# Substitutions in a minibinder against endonuclease YncB

The target was endonuclease YncB (thermonuclease family) from Alphaproteobacteria.

Target sequence: MRTNCVVDGDTFWFEGEKIRIADIDTPELSPPRCEAERIKGERAKTRLLALLNAGKFSLSSGLRDEDKYGRKLRTVTREGRSLGDRLIDEGLARRWDGARHGWCE

Starting minibinder sequence: DLAFLLELIGPDRDRRIEALEALERSGASTPEEIMAFIKRFAPRVSDTEISDAVGYLVRRARRRGLSSEEARRRFRRELRRAIRRLRRQQ

Computed backbone of the complex, before any changes:
């Protein structure tokens, strides 16, 4: 039985490593800034868990291996398709464009 | 030195002993196993707080050059020492 280790919609633990999904942003859960952010953040978290459990996935790094907090920066793919892009398509994540955007508007 | 973990469990000595003994008996030693255990004992603590605390332990082990197996053995040794220390505070 696998231990559930999804932290939020863009962060999870895998094989002893804390993984931050590269190039996306999801609503914050610690703490959320409003009820709308909390609700969408919980949906993103639940959906990421489901996506990770649906089958095998691959982790690849880009130019940076870790962020300043020591999290492994990885793109998560299945059969060549990004799970982060899947979350964006479902309205649960945004592509990181260099600026933080709120979820409470 | 399990201070960050004890802070998550709370200040009560008897509850700390109960939690650490249960953790020791469980055999949990990987980051994922430890996080799952803490969630059961301290359900009001957020997943982010638990993840940050265990992340600190993992980074500490990495800075000391420990392999994953060495880190797991050291964690369990520290756990047993913490339990003994808490029991001596009677």
């Amino acid at each position: 039985m696998r231990t559930n280790c999804v932290v939020d919609g863009d962060t999870f633990w895998f094989e002893g490593e804390k993984i931050r999904i590269a190039d996306i942003d999801t609503p914050e859960l610690s703490p959320p800034r409003c009820e709308a952010e909390r609700i969408k953040g919980e949906r993103a978290k639940t959906r990421l868990l489901a996506l990770l459990n649906a089958g095998k996935f691959s982790l690849s790094s880009g130019l940076r291996d870790e962020d300043k907090y020591g999290r492994k920066l990885r793109t998560v793919t299945r059969e060549g398709r990004s799970l982060g892009d899947r979350l964006i398509d479902e309205g649960l994540a945004r592509r990181w464009d260099g600026a933080r955007h709120g979820w409470c508007e | 030195d399990l201070a960050f973990l004890l802070e998550l469990i709370g200040p009560d000595r008897d509850r700390r002993i109960e939690a650490l003994e249960a953790l020791e008996r469980s055999g949990a030693s990987t980051p994922e196993e430890i996080m799952a255990f803490i969630k059961r004992f301290a359900p009001r603590v957020s997943d982010t707080e638990i993840s940050d605390a265990v992340g600190y332990l993992v980074r500490r082990a990495r800075r000391r050059g420990l392999s994953s197996e060495e880190a797991r053995r050291r964690f369990r040794r520290e756990l047993r020492r913490a339990i003994r220390r808490l029991r001596r505070q009677q």

All structures and binding changes described here were predicted by computation, not measured.

## Candidate 1: P11R + D47I

The binder's P11 lay in a loop without lasting target contact, while D47, on helix 4, formed a salt bridge with target K45. The candidate ranked far better than the starting design and became the parent sequence.

R11 made no stable contact either, but I47 settled against target N4 and V7. Binder K39 also gained contact with target N4, and binder V54 with target W13. Trading a charge pair for nonpolar packing plausibly helped, although neither substitution was tested alone.

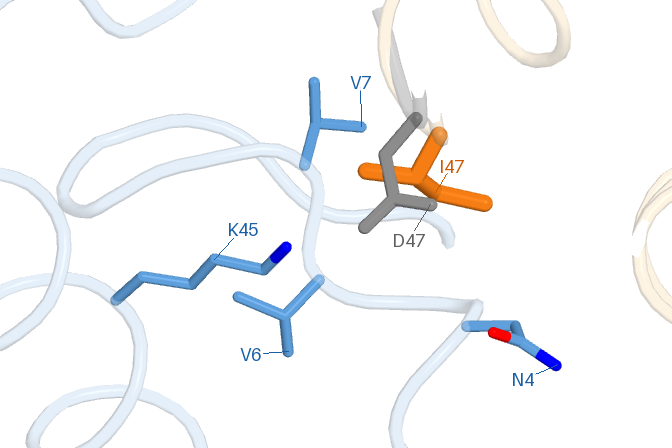
D47I beside target N4, V6, V7 and K45, with the old side chain in gray, the new one in orange and target residues in blue. Throughout, dashed lines are the polar contacts of just the one model drawn; the description keeps to bonds found in a majority of the models.

## Candidate 2: I47V + R62Q

Binder I47 rested against target N4 and V7. Farther along helix 4, R62 formed salt bridges with target E17 and E66 and a hydrogen bond to the G70 backbone, close to the like-charged K72. This pair scored below the parent sequence.

V47 kept both of isoleucine's partners, whereas Q62 held none of arginine's. The lost salt bridges seemed the likelier cost, but valine's smaller size may have contributed.

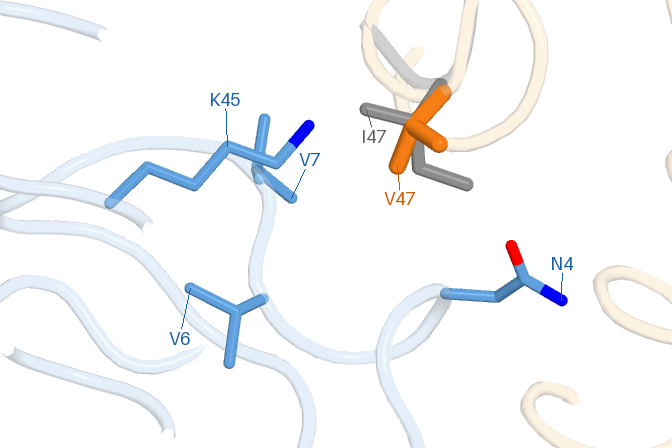
I47V with target N4, V6, V7 and K45.

## Candidate 3: V58A + R59M

On binder helix 4, V58 leaned on target W13 and R59 hydrogen-bonded to the backbone of target Y69. Replacing both gave a design that ranked far worse.

A58 and M59 only grazed those partners, and binder K39 lost target N4. Alanine probably covered too little of the tryptophan ring, and methionine's side chain could not donate the hydrogen bond.

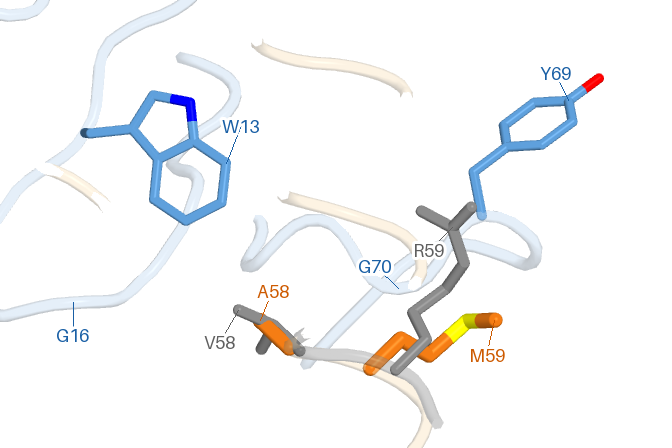
V58A + R59M with target W13, G16, Y69 and G70.

## Candidate 4: E32S + R62K

E32, on binder helix 3, touched target C5 and hydrogen-bonded to the backbone of E15 and G16. Binder R62 paired with target E17 and E66. The result scored far below the parent sequence.

The binder could not be placed reliably on the target. Serine may have been too short to reach the backbone, and lysine, though still positive, lacked arginine's broad hydrogen-bonding head.

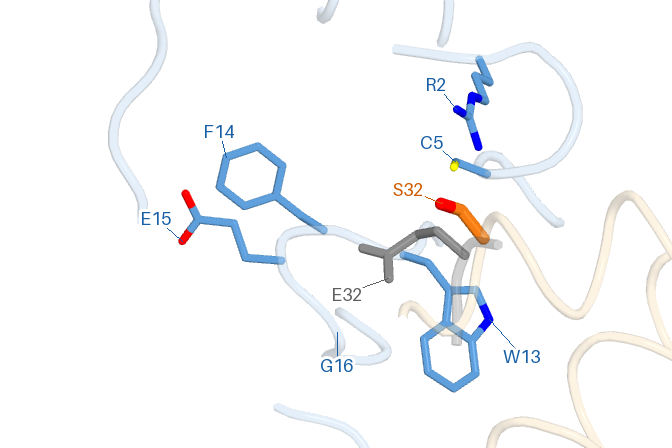
E32S overlaid on the parent's pose, near target C5, W13, E15 and G16.

## Candidate 5: D52H + G55E

In binder helix 4, D52 made a salt bridge with target K18, and G55 just brushed target W13. This candidate ranked far worse.

The binder adopted a different pose, with H52 against target C5 and W13 and E55 lacking a consistent partner. Losing the charge pair or crowding position 55 with an acid could have prompted the move.

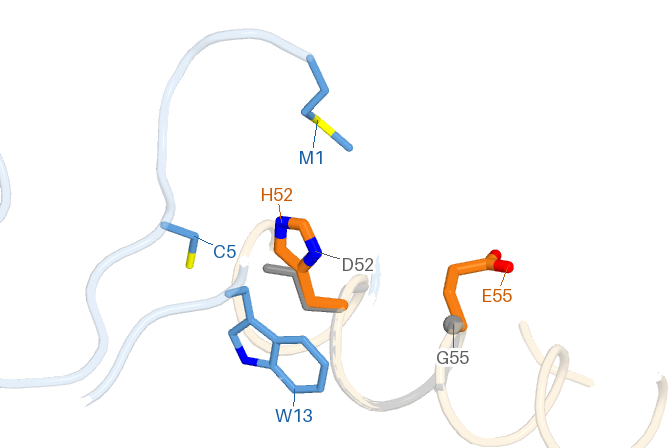
D52H + G55E with target M1, C5 and W13, the old binder overlaid on the new pose.

## Candidate 6: G55F

Binder G55, having no side chain, made only glancing contact with target W13. With phenylalanine there, the candidate scored above the parent sequence and replaced it, carrying P11R + D47I + G55F forward.

F55 nestled among target W13, K18, Y69, G70 and R71, and binder E32 gained contact with target W13. The ring probably filled space that glycine left empty, lined by aromatic groups and the hydrocarbon stems of lysine and arginine.

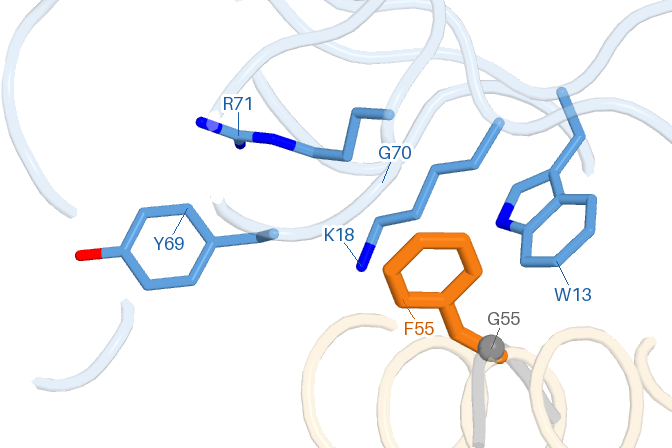
G55F among target W13, K18, Y69, G70 and R71.

## Candidate 7: I47D + F55S

Binder I47 lay against target N4 and V7, while F55 spanned target W13, K18 and the loop from Y69 to R71. The double substitution ranked far worse than the new parent sequence.

D47 recovered its salt bridge with target K45, and S55 retained only target W13. The restored charge pair apparently could not make up for two diminished patches of packing.

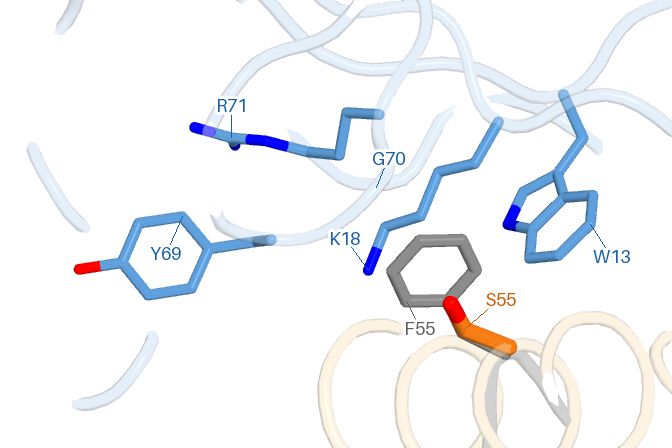
F55S with target W13, K18, Y69, G70 and R71.

## Candidate 8: M35F + R59F

M35, on binder helix 3, pressed against target W13, while binder R59 now only skimmed target Y69. The two phenylalanines put the candidate far below the parent sequence.

No dependable arrangement of the complex emerged. A rigid ring may have fitted poorly where flexible methionine had been, though the change at position 59 could also have mattered.

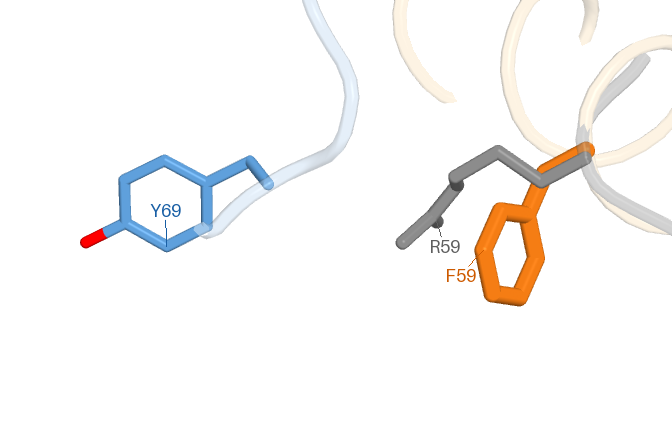
R59F superimposed on the parent's pose, beside target Y69.

## Candidate 9: P31N + K39N

On binder helix 3, P31 sat against target W13 and G16, while K39 no longer had a persistent partner. The candidate ranked far worse.

Its placement on the target was uncertain. Proline's compact, rigid ring may have been missed, and two asparagines, which generally favor helices only weakly, may have unsettled this segment.

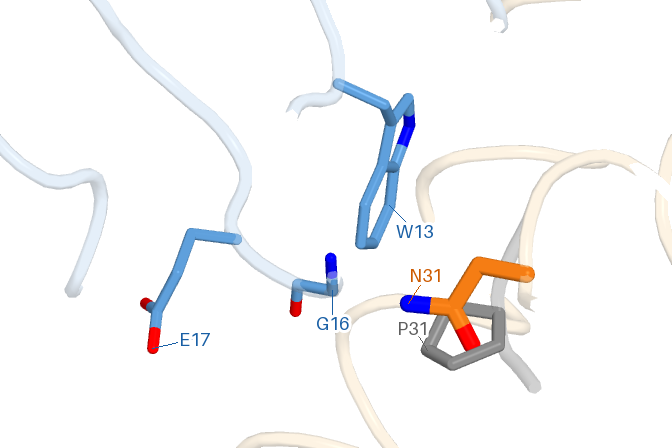
P31N with target W13, G16 and E17.

## Candidate 10: P31N

Here the binder's P31, in contact with target W13 and G16, was replaced alone. This design scored far below the parent sequence.

N31 kept both partners and added a hydrogen bond to the target's G16 backbone, while binder E32 gained one to the backbone of target F14. These contacts did not explain the drop. One possibility was that proline's rigidity helped shape helix 3.

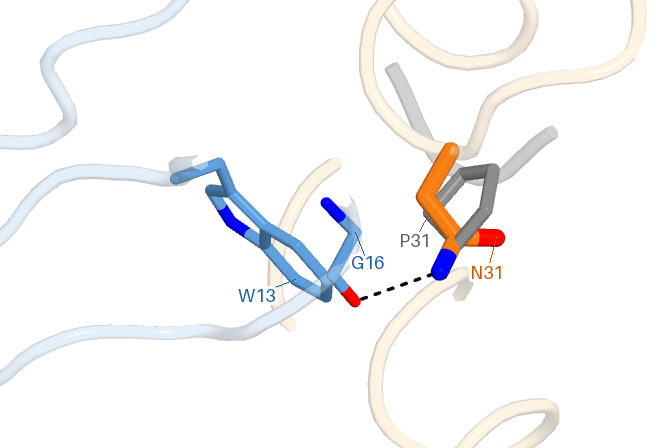
P31N beside target W13 and G16.

## Candidate 11: F55M + R62N

Binder F55 lay between target W13, K18 and the Y69 loop, and R62 bridged to target E17 and E66. With both changed, the design ranked far worse.

The prediction gave no trustworthy pose. Methionine was nonpolar but offered no flat ring, and asparagine had neither arginine's reach nor its charge, so either could have been responsible.

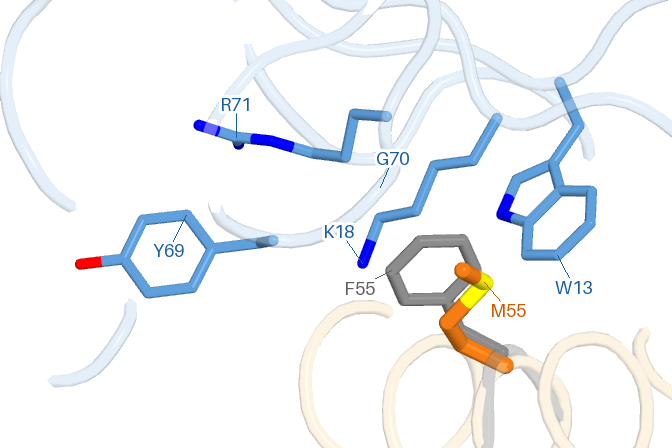
F55M overlaid on the parent's pose, among target W13, K18, Y69, G70 and R71.

## Candidate 12: E32Y + R62T

The binder's E32 touched target C5 and W13 and bonded to the E15 and G16 backbone, while its R62 engaged target E17 and E66. The pair scored far below the parent sequence.

New contacts could not be assigned with confidence. Removing polar anchors from two helices at once was a plausible cause.

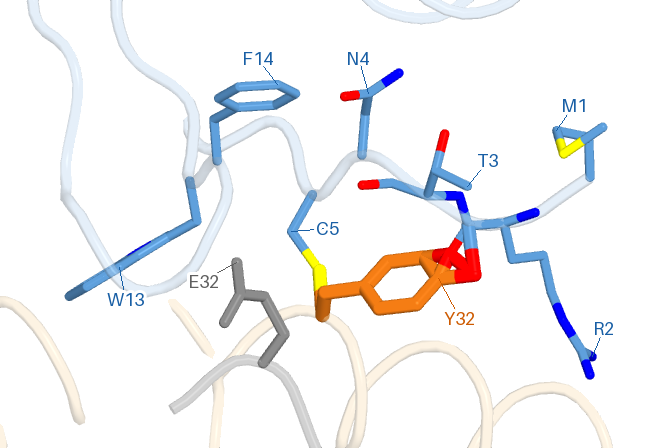
E32Y near target R2, N4, C5, W13 and F14.

## Candidate 13: S51W

S51, on binder helix 4, tucked against target V7 and hydrogen-bonded to target W13 and K18. Tryptophan in its place ranked far worse.

The binder found no convincing position. Such a large ring probably could not fit where a small hydroxyl had sat, nor reproduce its hydrogen bonds.

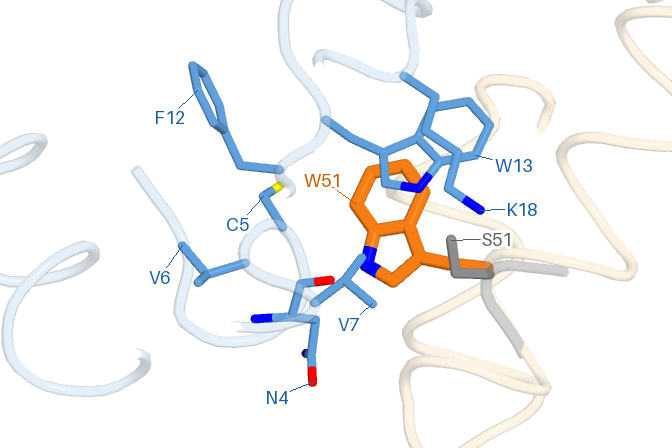
S51W superimposed on the parent's pose, near target V7, F12, W13 and K18.

## Candidate 14: E32H + F55D

Binder E32 held the target backbone at E15 and G16, and F55 covered target W13 and its neighbors. This combination scored far below the parent sequence.

The geometry of the complex was left in doubt. Histidine may have been a poor stand-in for a carboxylate, and short, charged aspartate likely gave up much of the ring's packing.

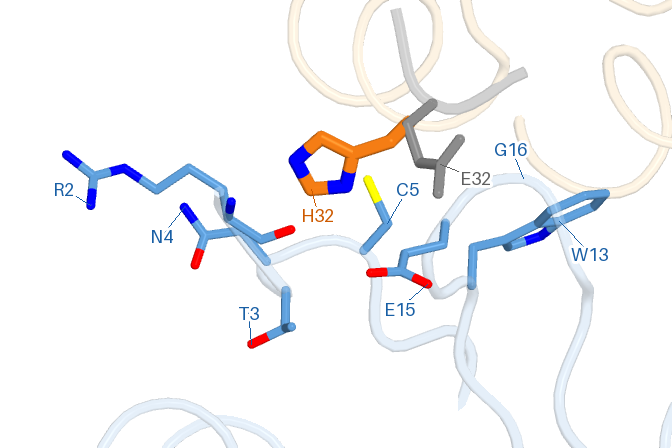
E32H near target C5, W13, E15 and G16.

## Candidate 15: M35Y + F55S

The binder's M35 and F55 both met target W13, from helices 3 and 4 respectively. Substituting them together produced a candidate that ranked far worse.

No reliable pose was obtained. Tyrosine might have crowded one site while serine left a gap at the other, but this pairing could not separate the effects.

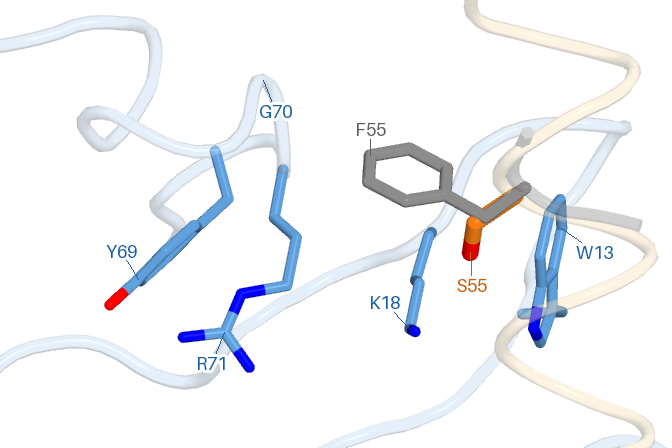
F55S overlaid on the parent's pose, with target W13, K18, Y69, G70 and R71.

## Candidate 16: M35Y

Binder M35, which rested on target W13, was changed with F55 left in place. The single substitution scored far below the parent sequence.

Again the binder's position was unresolved. Together with the candidate containing M35F, this suggested that the site suited a slim, flexible chain more than an aromatic ring.

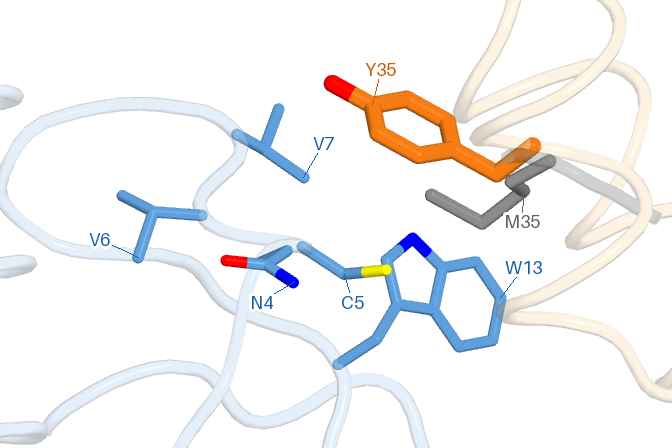
M35Y with target N4, C5, V6, V7 and W13.

## Candidate 17: E32F

The binder's E32 combined packing against target C5 and W13 with hydrogen bonds to the E15 and G16 backbone. The phenylalanine version ranked far worse.

It yielded no well-defined complex. Serine, tyrosine and histidine had appeared here only alongside other substitutions, but all four replacements were consistent with a need for glutamate's reach and hydrogen-bond acceptors.

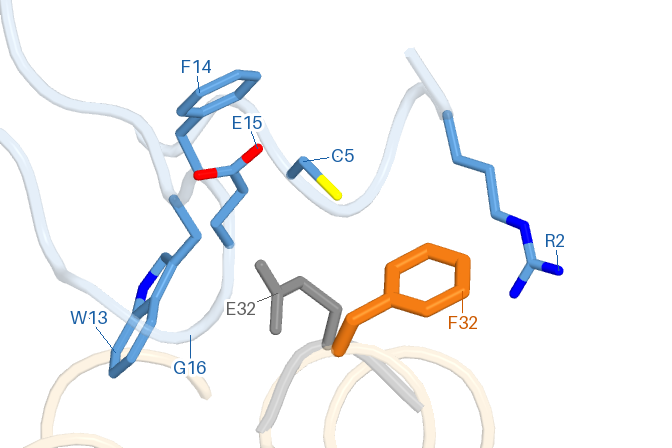
E32F superimposed on the parent's pose, near target C5, W13, E15 and G16.

## Candidate 18: R81E

R81, on binder helix 5, had no sustained contact with the target. Reversing its charge left the candidate scoring far below the parent sequence.

The pose became uncertain, and interface contacts offered no explanation. A change in the binder's overall charge or internal stability was conceivable.

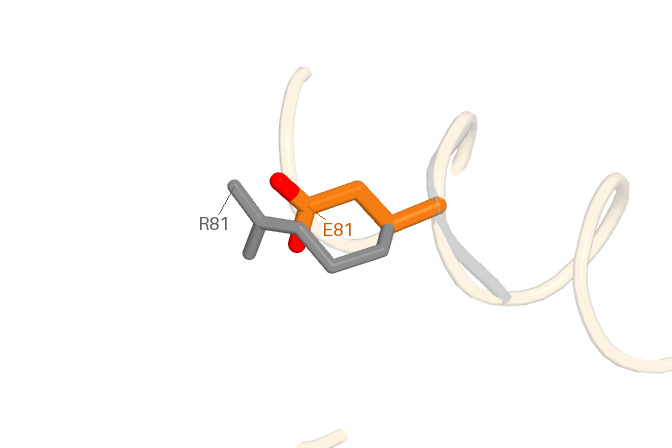
R81E overlaid on the parent's pose, with no target residue near enough to draw.

## Candidate 19: E32S + S51D

Binder E32 bonded to the backbone of target E15 and G16, and binder S51 to target W13 and K18. The candidate ranked far worse.

It could not be positioned with any certainty. Serine may have fallen short at position 32, while aspartate may have brought too much bulk and charge to position 51.

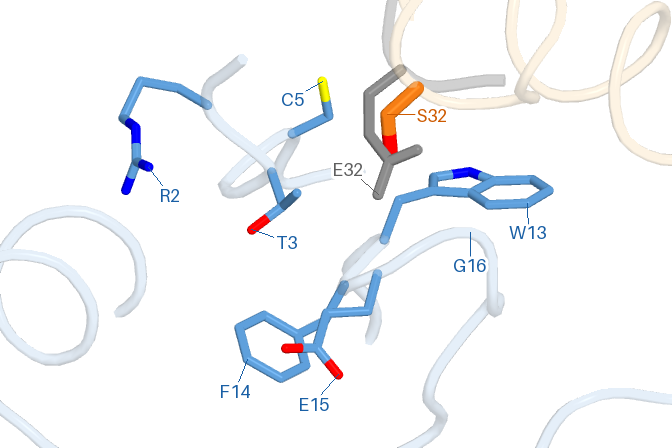
E32S near target C5, W13, F14, E15 and G16.

## The final design

The best design was candidate 6, carrying P11R + D47I + G55F. It ranked far better than the starting design, and its interface was predicted with confidence.

Final sequence: DLAFLLELIGRDRDRRIEALEALERSGASTPEEIMAFIKRFAPRVSITEISDAVFYLVRRARRRGLSSEEARRRFRRELRRAIRRLRRQQ

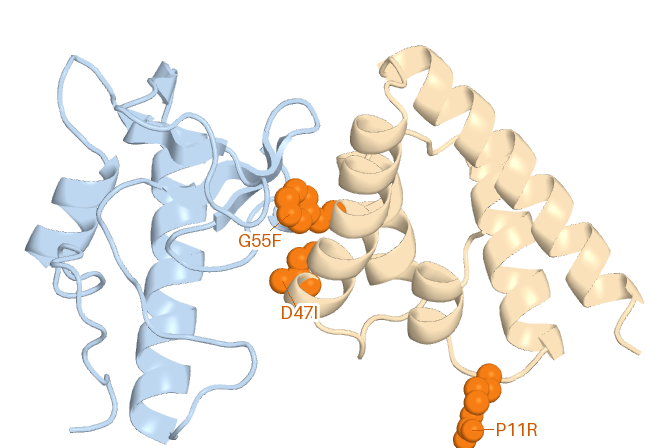
The whole final complex, with the target in pale blue, the binder in pale orange and side chains that differ from the start as orange spheres.

## What this target wants from a binder

The predictions favored surrounding target W13 with binder helices 3 and 4, using proline at 31, flexible methionine at 35, valines at 54 and 58, and phenylalanine at 55. That phenylalanine, which also reached the target's Y69 loop, was the only gain traced to a single substitution. Isoleucine at binder position 47, against target N4 and V7, appeared preferable to aspartate, though it was never tested alone.

Around this core, the favored binder kept its polar contacts: E32 to the target backbone at E15 and G16, T48 to target S30, a small S51 to target W13 and K18, D52 to target K18, and R62 to target E17 and E66. Every candidate that replaced R62 ranked worse, although each carried a second substitution.

The predictions argued against aromatic rings at binder positions 32, 35 and 51, asparagine at 31, small or acidic residues at 55, and glutamate at 81 despite its lack of target contact. Added bulk was favored where there seemed to be room to fill and no side-chain hydrogen bond to lose.